# Antibody Fv variants against a MoaF-like domain-containing protein

The target is a MoaF-like domain-containing protein: MSTETSFPFAGRTFEVDYGDLVATNAYAADKNSLTYEITGGPPKGATATVAFEWKELDGGNFVISWQEADGSTVVHVDNFEKGLSLSFFTTPKSDFYRLSGTLRALAVRK

The starting Fv, with its heavy (HC) and light (LC) chains each numbered sequentially: VH: QVQLVQSGAEVKKPGSSVKVSCKASGGNFDDGYFHWVRQAPGQGLEWIGRIRPRLGTTNYNQKFKGRATITADKSTSTAYMELSSLRSEDTAVYYCARKNDGDDNNVEYWGQGTLVTVSS VL: QIQLTQSPSSLSASVGDRVTITCSASSSVYFLYWYQQKPGKAPKAWIYYGDNLGSGVPSRFSGSGSGTDYTLTISSLQPEDFATYYCQQSVNRTRTFGGGTKVEIK

Structure prediction before any mutation:
């Protein structure tokens, strides 16, 4: 069990821009889950809610990981202060993707 | 629905700069992003960079090492690409292309191309 | 940086022939596109996401592949299909084009 209290960015929404894939990540306020929506790229408008685990590293980098319902594995390395995001994901077919881009905070959700 | 009209052909001397314009009509200028691509005579396509007009953010092909500058002017609905320190190998047709975030999610619009010739 | 290698660089074929063009990436690519370009014209987006035909693209065109190896196939070549075809991938908000495959009449 982590001795850290809560995910520092709980309740906040961010945009990640990897180029042809753009998404919003909305972090739940009261548990370690996020809901993402694909806002650019395929399939546009797709959403999912996932339970994630996280670990803060030196330099303000956060490792955030989860598994999709189809068995895909996803790991992000995100620096919220510097606005940088890495996404590593492996599909059930063993295709392995490495994306790099930016992340930015969006206005507080009502 | 979007149309992209580029500035006319240019002849430049080595060491000078060129600024190519790409005026967009139709659609919402802030939706999506612009790409610049060039093609030297008889050669393949080479990506130069992009701009996201809503945010003003840019990304560049590292091969251009700060020689390329991409800008956008919302008030005139025009994207620009400036290439400095020109060399003969920069002779190419320069295209702008736009990916619109509207109803046509995977449609790309291309300008007519601008021939830039660099010679002594 | 991901490199795309197209093969062949050029080919000659007759109307009615089946044509296959390959694009190999140095590591897995998530977004793979194909473009058609005719002489003196801007490129046109032809196939997106590996296997989705663009609007107005004839059904004799197909795309396949995933990960590092992708193909574009023309099942029965028509006179209007003589062009240069480029694969293109996007990663890290950047794009990389393959070297192109020129399809010529035999």
């Amino acid at each position: 069990m982590s001795t850290e209290t809560s995910f520092p960015f709980a309740g906040r929404t961010f945009e990640v821009d990897y180029g042809d894939l753009v998404a919003t990540n909305a972090y739940a306020a009261d548990k370690n889950s996020l809901t993402y929506e694909i806002t650019g790229g395929p399939p546009k408008g797709a959403t999912a809610t996932v339970a994630f685990e996280w670990k803060e590293l030196d330099g303000g980098n956060f490792v955030i990981s989860w598994q999709e319902a189809d068995g895909s594995t996803v790991v992000h390395v995100d620096n919220f202060e510097k606005g940088l995001s890495l996404s590593f994901f492996t599909t059930p077919k063993s295709d392995f993707y490495r994306l790099s881009g930016t992340l930015r905070a969006l206005a507080v959700r009502k | 629905q979007v149309q992209l009209v580029q500035s006319g052909a240019e002849v430049k001397k080595p060491g000078s700069s060129v600024k190519v314009s790409c005026k967009a009509s139709g659609g919402n200028f802030d939706d999506g992003y612009f790409h610049w691509v060039r093609q030297a005579p008889g050669q393949g396509l080479e990506w130069i960079g992009r701009i996201r007009p809503r945010l003003g953010t840019t990304n560049y092909n590292q091969k251009f090492k700060g020689r390329a500058t991409i800008t956008a002017d919302k008030s005139t609905s025009t994207a620009y690409m400036e290439l400095s320190s020109l060399r003969s190998e920069d002779t190419a047709v320069y295209y702008c292309a736009r990916k619109n975030d509207g109803d046509d999610n995977n449609v790309e619009y291309w300008g007519q191309g601008t021939l830039v010739t660099v010679s002594s | 940086q991901i490199q795309l290698t197209q093969s062949p660089s050029s080919l000659s074929a007759s109307v009615g022939d089946r044509v296959t063009i390959t694009c190999s990436a140095s590591s897995s690519v998530y977004f793979l596109y194909w473009y058609q370009q005719k002489p003196g014209k801007a490129p046109k987006a032809w196939i997106y996401y590996g296997d989705n035909l663009g609007s107005g693209v004839p059904s004799r065109f197909s795309g396949s592949g995933s990960g590092t190896d992708y193909t574009l196939t023309i099942s029965s070549l028509q006179p209007e299909d003589f062009a240069t075809y480029y694969c293109q991938q996007s990663v890290n908000r950047t794009r990389t084009f393959g070297g192109g495959t020129k399809v010529e009449i035999k």

All structures and binding changes here are computed predictions, not measurements.

## Design 1: LC S90G + LC R93Q

Both mutations lie in CDR-L3. LC S90 hydrogen-bonds to target D20, while LC R93 lies along target D17, Y18, G19 and G101, bonding to the backbone of the first two.

The pair seems to enhance predicted affinity, and this design becomes the incumbent. LC G90 meets target D20 backbone to backbone, and LC Q93 keeps the arginine's hydrogen bonds while adding one to target T102. LC F31 and LC V91 also gain contact with target G41 and L99, respectively. The loop probably settles closer, though neither mutation can be credited alone.

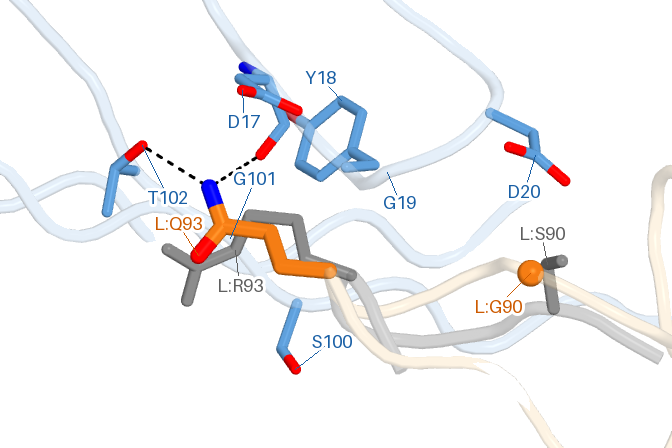
LC S90G and LC R93Q beside target D17 to D20 and S100 to T102, with old side chains gray, new ones orange and target residues blue. In every panel, a dashed line is a polar contact in that particular model; the text goes by what most predictions agree on, which may be fewer bonds.

## Design 2: LC V29L + LC Q93I

LC V29, in CDR-L1, only grazes target Y97. LC Q93 hydrogen-bonds to target T102 and the backbone of D17 and Y18.

The predicted binding outcome, compared with the incumbent, is a wash, and neither mutation is kept. LC L29 remains peripheral. LC I93 loses the bonds to target D17 and T102, but retains the one to Y18 and touches G19. Main-chain pairing and shape may matter more here than a polar tip.

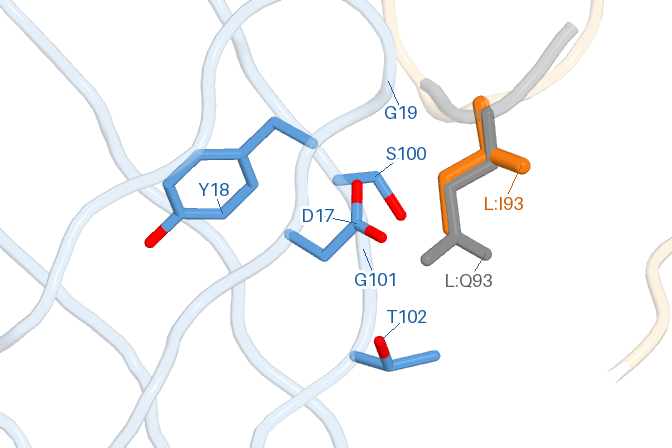
LC Q93I with target D17 to G19 and S100 to T102.

## Design 3: LC V91Q

LC V91, in CDR-L3, rests against L99 on a target strand.

In the LC V91Q variant, the binder's modelled hold on the target is stronger, making it the new incumbent. Glutamine preserves the contact with target L99 and hydrogen-bonds to the backbone of R98. Elsewhere, HC N105 meets target K44. The glutamine's methylenes probably stand in for valine while its amide reaches an available backbone group.

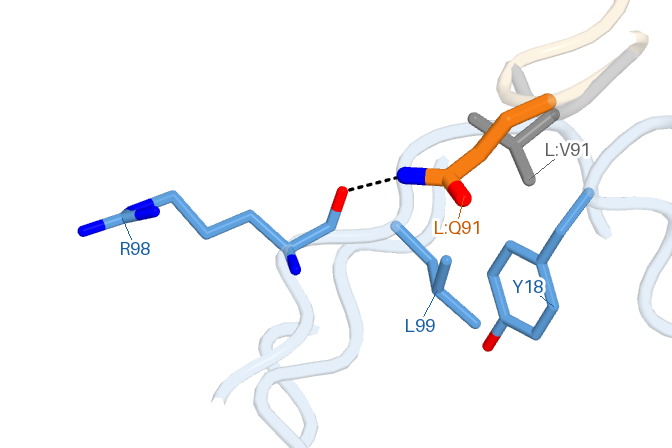
LC V91Q with target Y18, R98 and L99.

## Design 4: HC R52Q

HC R52, in CDR-H2, forms salt bridges with target E15 and D17, but also lies near the positive target R104.

Predicted affinity after HC R52Q: sharply reduced. The incumbent stays. Glutamine merely brushes target D17, and the bond between LC G90 and target D20 disappears. New links from LC S66 to target D95 and LC R95 to target D20 do not compensate. Attraction to the acidic patch apparently outweighs the nearby repulsion.

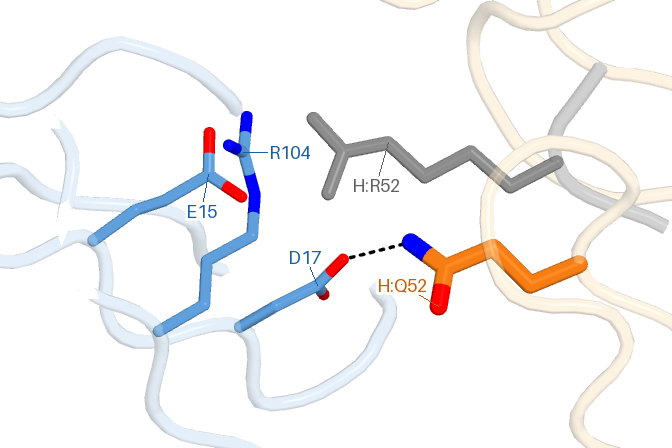
HC R52Q with target E15, D17 and R104.

## Design 5: LC Y49F

LC Y49, in CDR-L2, lies against the target loop at G41 and P42. The mutation removes only its hydroxyl.

This variant is expected to lose much affinity, so tyrosine stays. Phenylalanine touches the same residues, and LC Q93 loses its packing against target D17. These small differences do not explain so large a loss, although the result suggests that the hydroxyl matters.

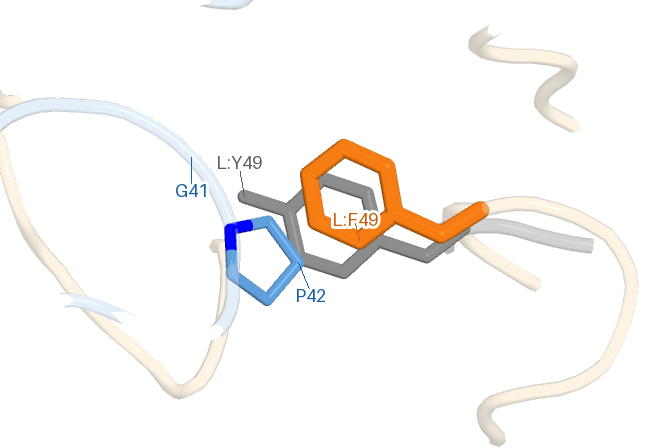
LC Y49F with target G41 and P42.

## Design 6: HC Y33F + HC D101L

HC Y33, in CDR-H1, hydrogen-bonds to target D17. HC D101, in CDR-H3, bonds through its backbone to target K44.

This variant is a keeper: it is predicted to bind better and becomes the incumbent. HC F33 leans on target D17 and joins HC L101 against target V22. New hydrogen bonds link HC G102 to target T39, LC S66 to target D95 and LC G67 to target Y97. The costs include the salt bridge from HC R52 to target D17 and the hydrogen bond from LC Y33 to target D20. Burying nonpolar surface plausibly pays for them, but the two mutations' shares cannot be separated.

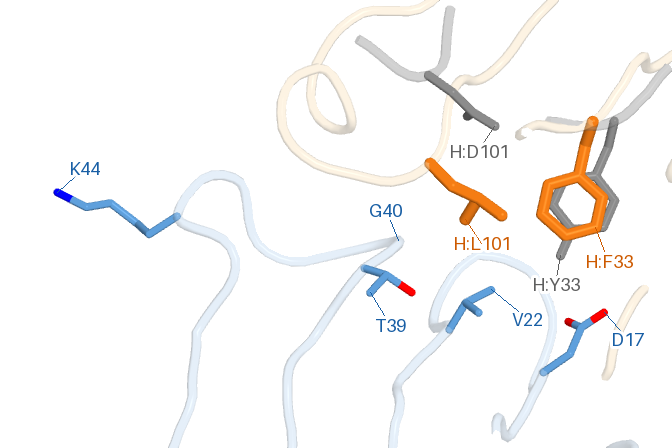
HC Y33F and HC D101L with target D17, V22, T39, G40 and K44.

## Design 7: HC L101I

HC L101 touches target V22. Isoleucine moves the side chain's branch closer to the backbone.

HC L101I seems to leave predicted affinity intact, and leucine is retained. Isoleucine contacts target T39 instead, while HC K99 gains a salt bridge to target D20. The position appears to accept either aliphatic shape, without needing to touch the valine.

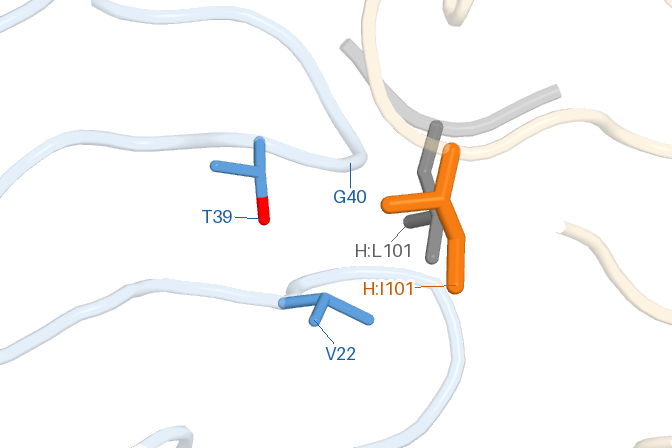
HC L101I with target V22, T39 and G40.

## Design 8: HC R54E

HC R54, in CDR-H2, places its positive charge near target R104. The mutation reverses that charge.

Against the incumbent, the computed binding outcome is a wash, and the mutation is not carried forward. HC E54 does form a salt bridge with target R104. Water may screen this pair, making both the old repulsion and the new attraction small.

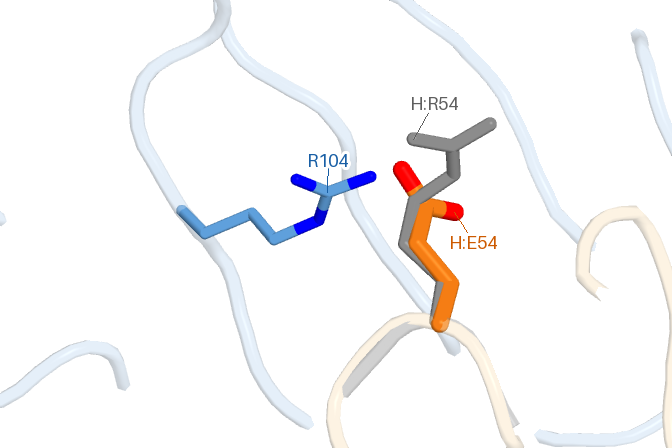
HC R54E with target R104.

## Design 9: HC F33R + LC Y49R

HC F33 covers target D17 and V22. In this incumbent, LC Y49 spans target G41, P42 and P43 and hydrogen-bonds to the G41 backbone.

With both arginines, the binder's predicted hold is weaker, and the incumbent stands. HC R33 and HC R52 form salt bridges with target D17, but LC R49 touches only target P42. HC L101 leaves target V22, and HC G102 loses its bond to target T39. The added charge pairs probably fail to repay the lost packing, though either mutation could be responsible.

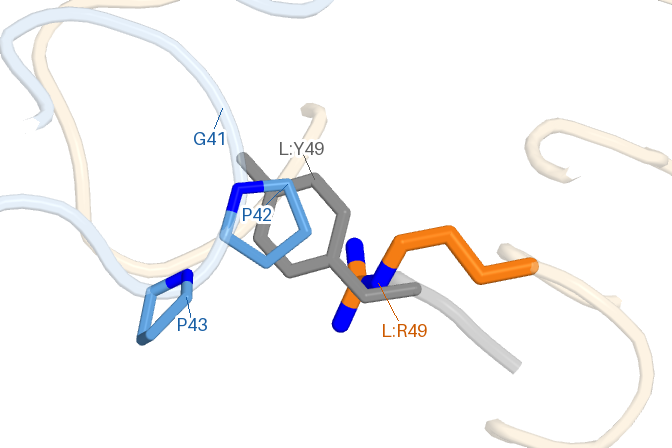
LC Y49R with target G41, P42 and P43.

## Design 10: HC H35K + LC G90H

HC H35, in CDR-H1, scarcely reaches target D20, whose backbone pairs with that of LC G90.

Modelled affinity after both mutations: greatly reduced. Neither is kept. HC K35 finds no stable partner on the target. LC H90 touches and hydrogen-bonds to target D20, but the backbone pairing is gone, as are the contacts of LC F31 with target D20 and HC F33 with target D17. Histidine may crowd a space suited to glycine, or the lysine's charge may be poorly accommodated.

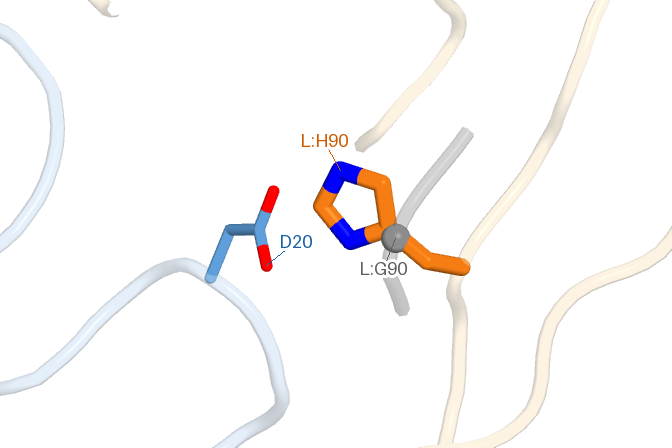
LC G90H with target D20.

## Design 11: LC Y30F + LC Y33A

In CDR-L1, LC Y30 nestles against target L21, F89 and Y97, while LC Y33 touches target D20.

The variant is expected to match the affinity of the incumbent, which remains in place. LC F30 covers the same hydrophobic patch, and LC A33 makes no lasting contact. The ring thus appears sufficient at LC position 30, and the LC Y33 side chain seems dispensable in this setting.

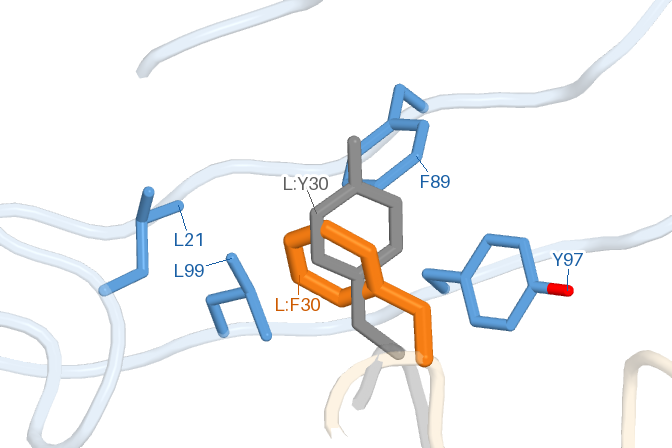
LC Y30F with target L21, F89, Y97 and L99.

## Design 12: HC R50H + LC Q91W

HC R50, in CDR-H2, forms a salt bridge with target D17. LC Q91 contacts target L99 and bonds to the backbone of R98.

This variant is one to drop: it is predicted to bind far worse. Its placement on the target is too uncertain for new contacts to be described. Loss of the salt bridge and the bulk of tryptophan are both possible causes.

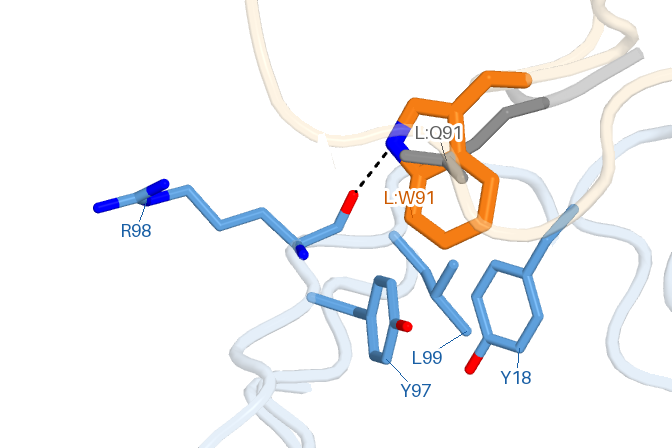
LC Q91W with target Y18, Y97, R98 and L99.

## Design 13: HC G102L

HC G102, in CDR-H3, makes a main-chain hydrogen bond with the backbone of target T39.

HC G102L seems to leave computed affinity intact, and glycine stays. Leucine preserves the bond and adds side-chain contact with the same threonine. There is evidently room for bulk here, but little reward for it.

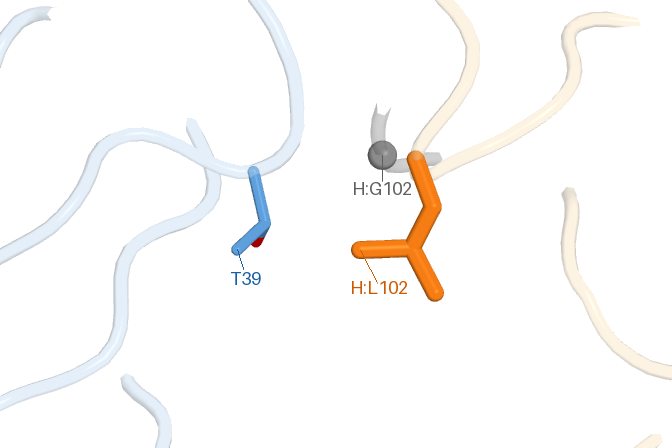
HC G102L with target T39.

## Design 14: LC V29S + LC Y30F

LC V29 sits at the fringe of target Y97, while LC Y30 occupies the patch formed by target L21, F89 and Y97.

The predicted outcome relative to the incumbent is a wash, so neither mutation is adopted. LC S29 stays marginal, and LC F30 retains target F89 and Y97 but not L21. LC position 29 appears permissive, and the neighboring hydroxyl again seems unnecessary.

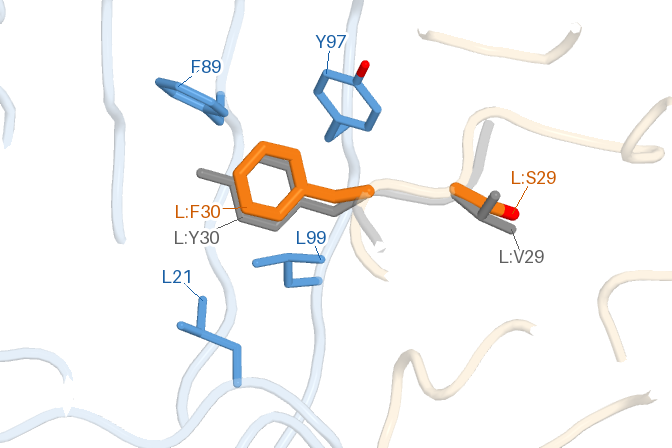
LC V29S and LC Y30F with target L21, F89, Y97 and L99.

## Design 15: HC F33R + LC Y49P

HC F33 rests on target D17 and V22, and LC Y49 holds the target loop from G41 to P43.

In this variant, the binder's modelled hold is much weaker, and the incumbent is retained. HC R33 pairs with target D17 and bonds to the G19 backbone, while HC R50 loses its salt bridge. LC P49 reaches only target P42, which LC F31 no longer touches. Design 9 shares HC F33R and loses less, suggesting that proline suits LC position 49 even less than arginine does, perhaps because it is short and constrains the backbone.

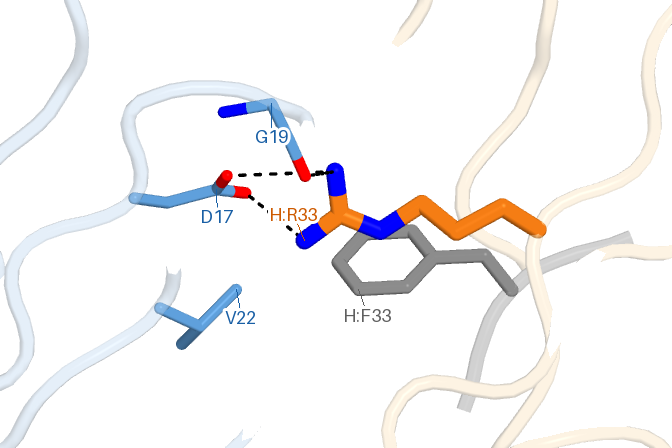
HC F33R with target D17, G19 and V22.

## Design 16: HC G102S

This mutation adds a small polar side chain to HC G102, the backbone partner of target T39.

Predicted affinity after HC G102S: essentially unchanged. The incumbent stays. Serine loses the backbone bond and only skims target K44. Hydrogen bonds from LC S28, LC S66 and LC G67 to the target's D95–Y97 stretch also vanish, suggesting that these bonds contribute little.

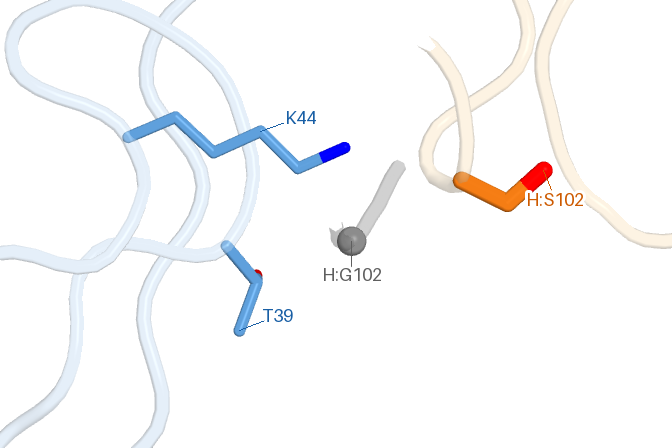
HC G102S with target T39 and K44.

## What the target wants from a binder

Design 6 ranks best overall, with predicted binding far better than the start. It carries HC Y33F + HC D101L + LC S90G + LC V91Q + LC R93Q: VH: QVQLVQSGAEVKKPGSSVKVSCKASGGNFDDGFFHWVRQAPGQGLEWIGRIRPRLGTTNYNQKFKGRATITADKSTSTAYMELSSLRSEDTAVYYCARKNLGDDNNVEYWGQGTLVTVSS VL: QIQLTQSPSSLSASVGDRVTITCSASSSVYFLYWYQQKPGKAPKAWIYYGDNLGSGVPSRFSGSGSGTDYTLTISSLQPEDFATYYCQQGQNQTRTFGGGTKVEIK

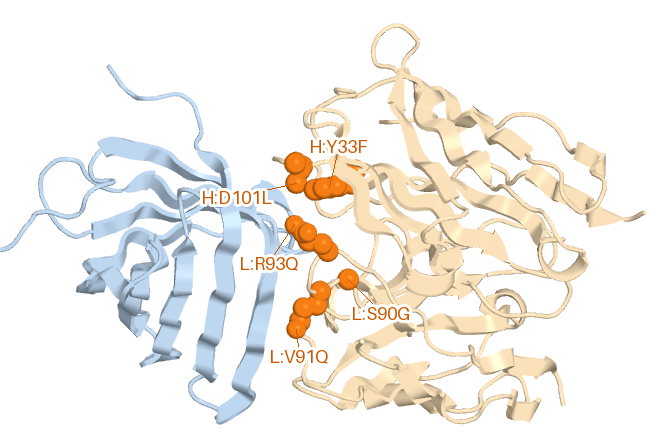
The final complex, with the target pale blue, the binder pale orange and side chains that differ from the start as orange spheres.

On the heavy chain, the predictions favor positive charge facing target E15 and D17. The evidence is direct for HC R52, whereas HC R50 changes only in a pair. They also favor nonpolar side chains near target V22: phenylalanine at HC position 33 together with leucine or isoleucine at HC position 101.

On the light chain, they favor tyrosine specifically at position 49, against the target's G41–P43 loop, while either tyrosine or phenylalanine serves at LC position 30, against target F89 and Y97. CDR-L3 fares best following the target's backbone, with glycine at LC position 90, glutamine at 91, and glutamine or isoleucine at 93.

The predictions argue against neutralizing HC R52 or replacing LC Y49. Less certainly, since the evidence comes from paired mutations, they disfavor bulky rings at LC positions 90 and 91 and positive charge at HC positions 33 and 35. LC position 29 and HC positions 54 and 102 tolerate the changes tried without predicted gain, even when a new salt bridge or packing contact forms.